# Substitutions in a nanobody designed against a Rieske domain protein

The target was a Rieske domain-containing protein from Deferribacterales, and the sequence used may represent a single domain of it.

Target sequence: MDFIKAAKTEDFENINWKTVKILAKNIGIFKRDDGSFYAMEISCKHQQANLLANGLPKSGSLIKCHRHGWEYDLSTGKCLTHPDGYSDLRFYDLKVENGVIFISASPLPKD

Its site combined strand residues, including F3, R32, S36, Y38, F91, K95 and E97, with loop residues such as D34, S75, D93 and the tail from L108 to D111. The binder was a nanobody of 115 residues, numbered here sequentially and not by an antibody scheme.

Starting nanobody: QVQLQESGGGLVQAGGSLRLSCAVSGITSSRLSMYWYRQAPGKQRELVAIIYRSDTIYYADSAKGRFTISRDNTKNTVYLQMDNLKPEDTAVYYCNAQRRATQYWGQGTQVTVSS

This is the structural model for those sequences.
């Protein structure tokens, strides 16, 4: 699996999340309380809007796209508006080496 | 349901070795990044080692040269081989699995190193 340099761990000294653009997609990189990271697509499946344009939800994990109101659960990637299995946000594989955060070029397999 | 079960802890004299196991059920361990943490009484939990889903490996400074993390996909199990143990390695050792946004924790296994 090919990995792409996406960010540095030092970018997260004062923030817990960051948006990067990889291969024309908006990818969210999230830092957990224990210092580990995960990566998820944050482009709305309808028209590729950045779901985090106005930041994370104030509480919980639900977010609504500002353009056409598609709603997602960021904790699972599930699209709640279209629960058909084809509209879900995808997760990406991630590793950290020497302070560099790499994400996979291809998303993780669907469940 | 994904579940993690640690085993292999116990009492050992300084200089000795132990092999911890983390048995994974509910998912193939090759789909997970696997972490070992430890927590001594009165201390914060600290990272010991990682084997990423990609099989890239990381060791904390306290573990380098003495501990080895490995994965056996045929047994769906992750191991921490701990050699040349010291009293300061005494702690509860926890297996942690990470998949997507979710973390899973085992119950922990006690390691006690006597001088």
């Amino acid at each position: 699996m090919d990995f792409i340099k996406a960010a540095k761990t030092e970018d997260f000294e004062n923030i817990n999340w960051k948006t990067v653009k990889i291969l024309a997609k908006n990818i969210g990189i999230f830092k957990r309380d224990d210092g580990s990271f995960y990566a998820m697509e944050i482009s709305c499946k309808h028209q590729q809007a950045n779901l985090l344009a106005n930041g994370l939800p104030k509480s919980g994990s639900l977010i609504k796209c500002h353009r056409h109101g598609w709603e997602y659960d960021l904790s699972t990637g599930k699209c709640l508006t279209h629960p058909d299995g084809y509209s879900d946000l995808r997760f990406y594989d991630l590793k950290v080496e020497n302070g560099v955060i790499f994400i996979s070029a291809s998303p993780l397999p669907k469940d | 349901q994904v579940q993690l079960q640690e085993s292999g802890g116990g009492l050992v004299q300084a200089g000795g070795s132990l092999r911890l196991s983390c048995a994974v059920s509910g998912i193939t361990s090759s789909r997970l990044s696997m972490y070992w943490y430890r927590q001594a009484p009165g201390k914060q939990r600290e990272l010991v080692a990682i084997i990423y889903r990609s099989d890239t490996i990381y060791y904390a400074d306290s573990a380098k040269g003495r501990f080895t993390i490995s994965r056996d996909n045929t047994k769906n199990t992750v191991y921490l081989q701990m050699d040349n143990l010291k009293p300061e390695d005494t702690a509860v050792y926890y297996c942690n699995a990470q998949r997507r946004a979710t973390q899973y924790w085992g119950q922990g296994t006690q390691v006690t190193v006597s001088s």

All structures and outcomes below were predicted computationally, and none was tested by experiment. Each candidate was made from the incumbent, the best design up to that point, and compared with it.

## R99K

The first candidate carried R99K in CDR3, and computed binding fell steeply. The binder's R99 had formed a salt bridge with target D111, whereas the lysine variant could not be placed reliably on the target. Since the charge was conserved, arginine's longer reach or its broad guanidinium group probably mattered.

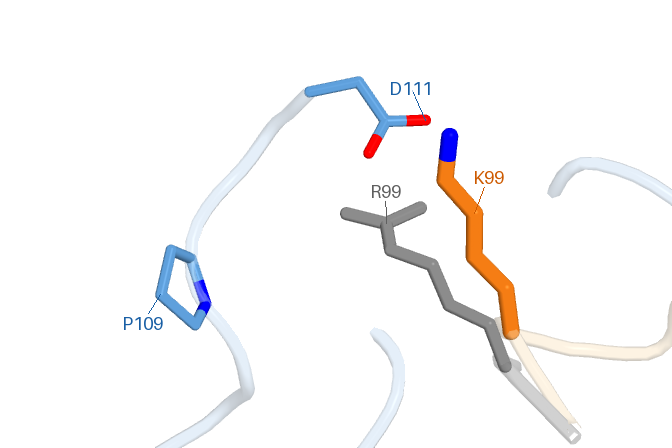
R99K beside target P109 and D111, with the old side chain in gray, the new one in orange and target residues in blue. Here and below, any dashes link polar atoms that lie close in one sampled model; the discussion ignores those that don't recur across predictions.

## S29L+Q98N

With S29L in CDR1 and Q98N in CDR3, the nanobody was far less likely to bind, by the model. S29 had made no lasting contact, but Q98 had hydrogen-bonded to target R32 and S36. No dependable pose emerged. Asparagine, one methylene shorter, may have fallen short of those partners, although the leucine could also have contributed.

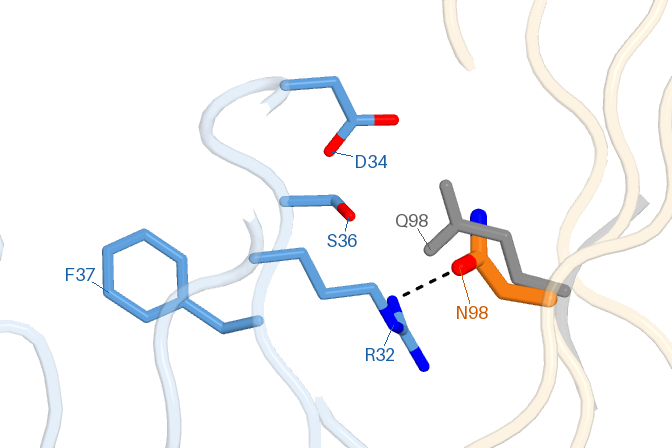
Q98N with target R32, D34, S36 and F37.

## S54R

Predicted affinity was much lower after S54R in CDR2. The serine had rested against target F3, and with arginine the binding geometry became uncertain. A long, positive side chain may have been unwelcome so near target K95.

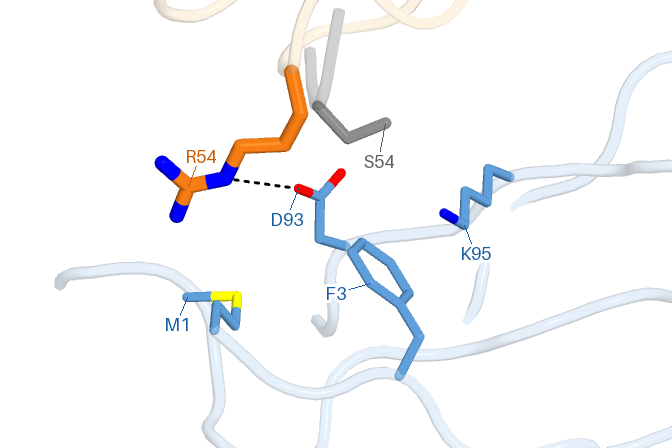
S54R with target M1, F3, D93 and K95.

## S54D

At the same position, S54D raised computed binding, and this candidate became the incumbent. Where serine had touched target F3, aspartate lay against target K95 and formed a salt bridge with it. Elsewhere, binder Q103 gained a hydrogen bond to target D34. The opposite effects of arginine and aspartate suggested that position 54 rewarded a charge complementary to the lysine.

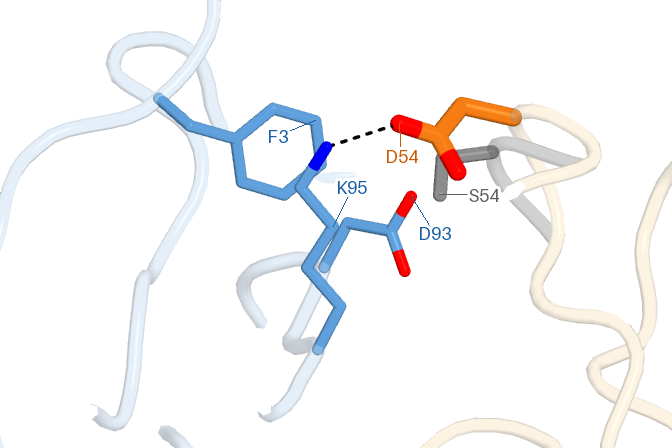
S54D with target F3, D93 and K95.

## D54T

Substituting D54T made binding far less likely in the model. Threonine could not reproduce the salt bridge to target K95, and the complex had no well-defined arrangement. Neutral serine had supported a pose, so threonine's branched shape may have added to the cost of losing the charge. D54 was retained.

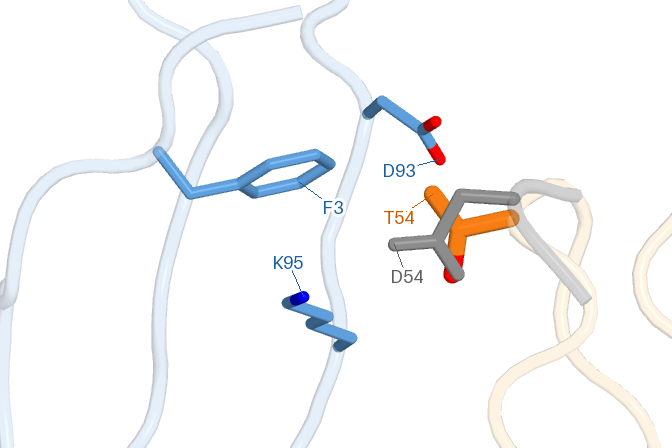
D54T with target F3, D93 and K95.

## D55G+T102A

Combining D55G in CDR2 with T102A in CDR3 gave higher predicted affinity, and both were carried forward. Position 55 had no persistent target contact before or after, and position 102 only grazed target R32 in either form. The neighboring binder residue A101, however, gained a backbone hydrogen bond to R32. Smaller side chains may have let the loops settle more favorably, but neither substitution was tested alone.

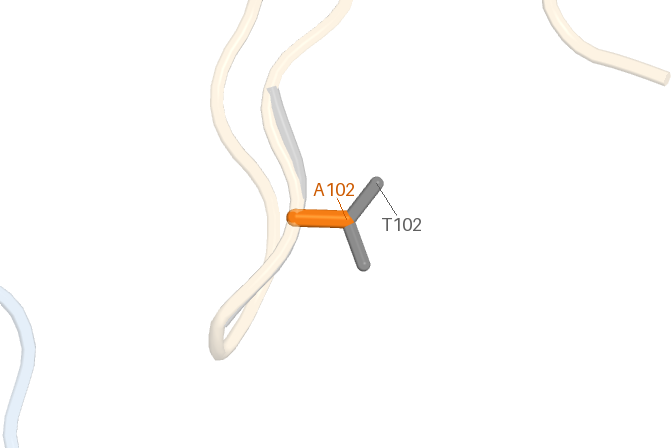
T102A, with no target residue near enough to be drawn.

## Y35R

Computed binding went up with Y35R in CDR1, which joined the incumbent. Arginine lay against target S36, as tyrosine had. Meanwhile, binder D54 lost its packing against target K95 while keeping the salt bridge, and binder Q103 lost its hydrogen bond to target D34. These contacts did not explain the gain, though longer-range attraction to D34 was one possibility.

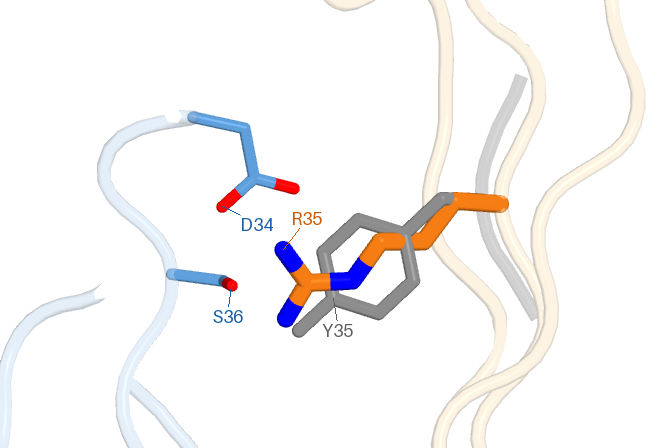
Y35R beside target D34 and S36.

## T56D+A101Q

The candidate with T56D in CDR2 and A101Q in CDR3 had lower predicted affinity. T56 had hydrogen-bonded to target K95 and packed against both K95 and E97. Aspartate made a salt bridge to K95 but no longer touched E97, whose charge it shared. Q101 kept alanine's contacts with target R32, Y38, S75 and F91 and added a hydrogen bond to the S75 backbone.

Packing was lost elsewhere, between binder R35, Y37 and R53 and target S36, D34 and D93, respectively. The new polar contacts may thus have come at the expense of overall fit, through either substitution or both.

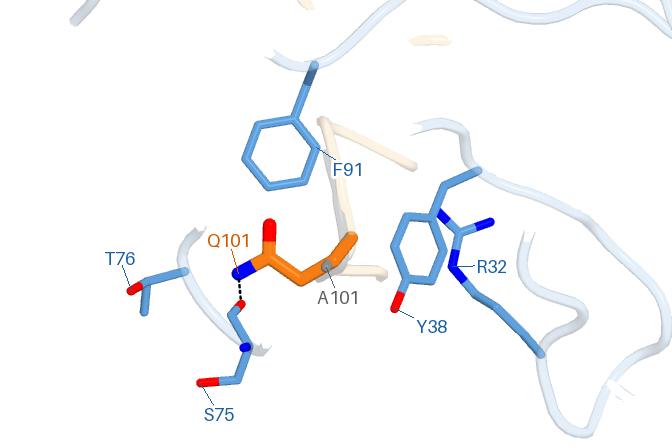
A101Q among target R32, Y38, S75, T76 and F91.

## I57L

I57L in CDR2 left computed binding essentially unchanged, and the incumbent stayed. Neither isomer engaged the target consistently, in keeping with a neutral exchange.

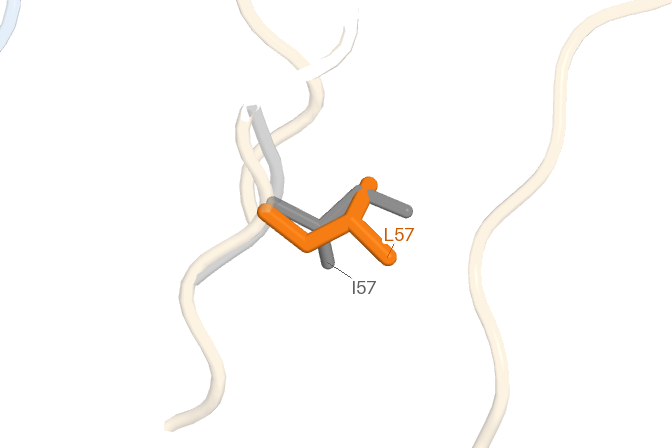
I57L, with no target residue within drawing distance.

## A101L

By the model, A101L made the nanobody much less likely to bind. Leucine preserved the backbone hydrogen bond to target R32 and the packing against Y38, S75 and F91. Binder D54 regained packing against target K95, but binder Y37 and Q98 lost theirs against target D34 and R32, respectively. A larger hydrophobic group often suits aromatic neighbors, yet here it may have wedged the surfaces apart, a reading also compatible with the glutamine candidate.

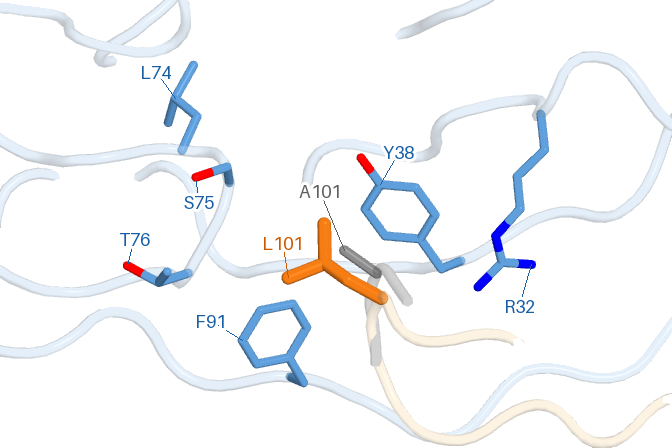
A101L among target R32, Y38, L74, S75, T76 and F91.

## R35K

R35K sent computed binding sharply down. Lysine only brushed target S36, against which arginine had packed, and the binder's framework residue Y37 lost its packing against target D34. Positive charge alone was evidently insufficient. Tyrosine and arginine both end in broad, flat groups, which may have filled this space better than lysine did.

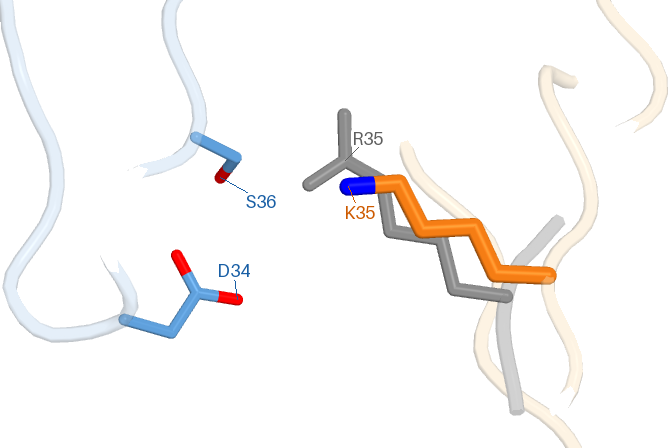
R35K beside target D34 and S36.

## R31V

Predicted affinity was about the same with R31V in CDR1, which was not adopted. The arginine had made only glancing contact with target D111, and valine made none that lasted. Being near an opposite charge had apparently contributed little.

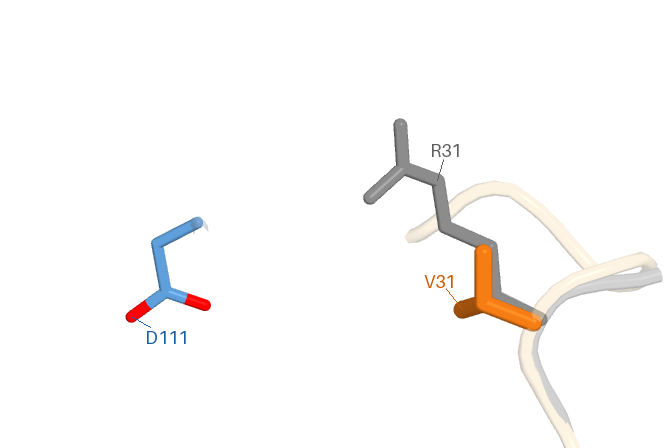
R31V with target D111.

## R31L

The R31L candidate was about as likely to bind as the incumbent, by the model. Leucine also gave up the marginal contact with target D111, supporting the view that this position was peripheral. The incumbent kept R31.

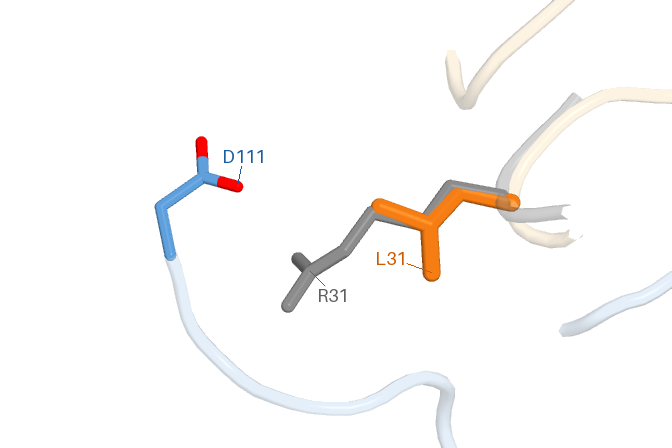
R31L with target D111.

## Q98R+A101G

Together, Q98R and A101G in CDR3 produced a large drop in computed binding. Q98 had hydrogen-bonded to target R32 and S36, and A101 had nestled against Y38, S75 and F91. The variant yielded no trustworthy pose. Arginine could have repelled target R32, while glycine removed a methyl group and may have loosened the loop, but their effects could not be separated.

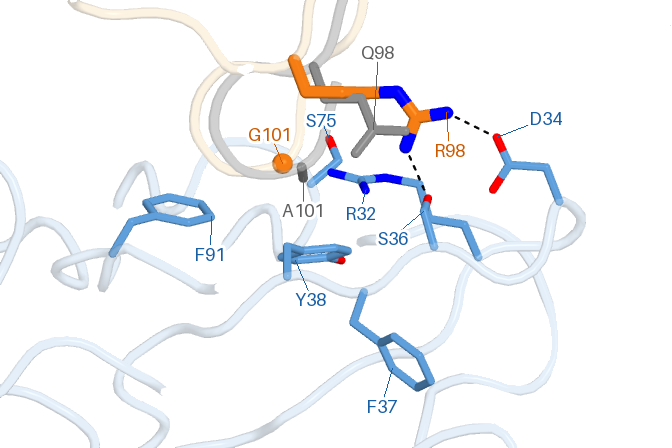
Q98R+A101G with target R32, D34, S36, F37, Y38, S75 and F91.

## Q103R

Q103R in CDR3 made no appreciable difference to predicted affinity and was not retained. Like glutamine, arginine lay against target R32. It added salt bridges to target D33 and D34, but also brought its positive charge close to that of R32. Binder D54 recovered packing against target K95, while binder Y37 and Q98 lost theirs against D34 and R32. The gains and penalties appeared to cancel.

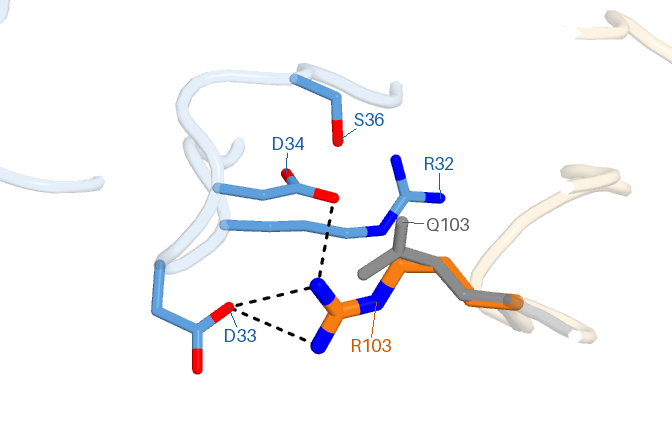
Q103R with target R32, D33, D34 and S36.

## Q98L+R100Q

With Q98L and R100Q in CDR3, computed binding went down. Leucine still touched target R32 but could not make glutamine's hydrogen bonds to R32 and S36. Q100 kept the backbone hydrogen bond to R32 and the packing against target F91, while losing the salt bridge to D111 and the hydrogen bond to the P109 backbone.

Binder R35 gained a salt bridge to target D34 and a hydrogen bond to S36, but now sat near the like-charged R32, and binder Y37 lost packing against D34. The new bonds seemingly failed to make up for the losses, and neither substitution could be blamed alone.

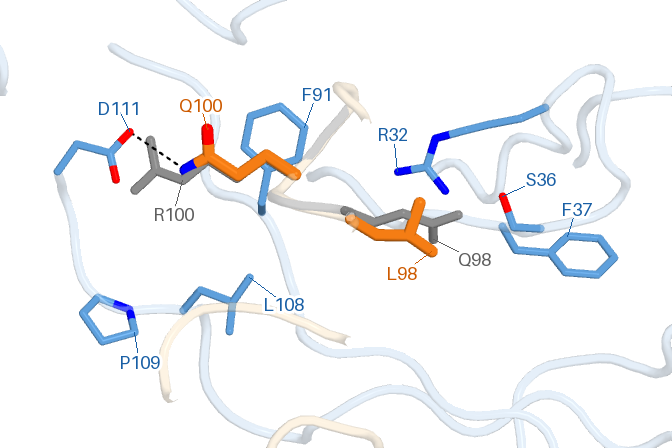
Q98L+R100Q with target R32, S36, F37, F91, L108, P109 and D111.

## Y35R+S54D+D55G+T102A

The best design overall carried Y35R+S54D+D55G+T102A. Its predicted affinity was far higher than that of the starting nanobody, and its interface was modelled with confidence.

Final nanobody: QVQLQESGGGLVQAGGSLRLSCAVSGITSSRLSMRWYRQAPGKQRELVAIIYRDGTIYYADSAKGRFTISRDNTKNTVYLQMDNLKPEDTAVYYCNAQRRAAQYWGQGTQVTVSS

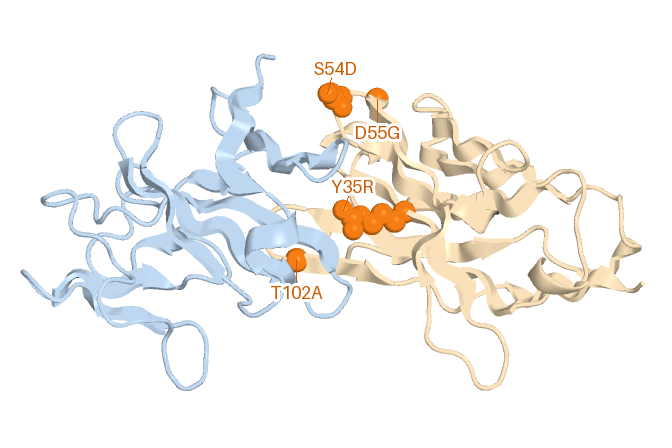
The whole final complex, with the target in pale blue, the binder in pale orange and the side chains that differ from the start as orange spheres.

## What the predictions favored

In CDR3, the predictions favored glutamine at 98 to hydrogen-bond with target R32 and S36, arginines at 99 and 100 to pair with target D111, and a compact alanine at 101 against target Y38, S75 and F91. Every candidate that altered this stretch had lower computed binding, although only R99K and A101L were tested singly.

In CDR2, the preferred arrangement centered on target K95, with an aspartate at 54 supplying the opposite charge, Y52 an aromatic surface and T56 a hydrogen bond. Binder R53 paired with target D93. Elsewhere, arginine was favored at 35 against target S36, and framework Y37 hydrogen-bonded to target D34. The small residues G55 and A102 were favored as a pair, while positions 31, 57 and 103 tolerated the substitutions tried.

The predictions argued against arginine or threonine at 54, added bulk at 101, and lysine as a stand-in for arginine at 35 or 99. They favored matching the target's charges with side chains that also fitted its shape, since extra salt bridges brought no net benefit in candidates that lost packing around target D34.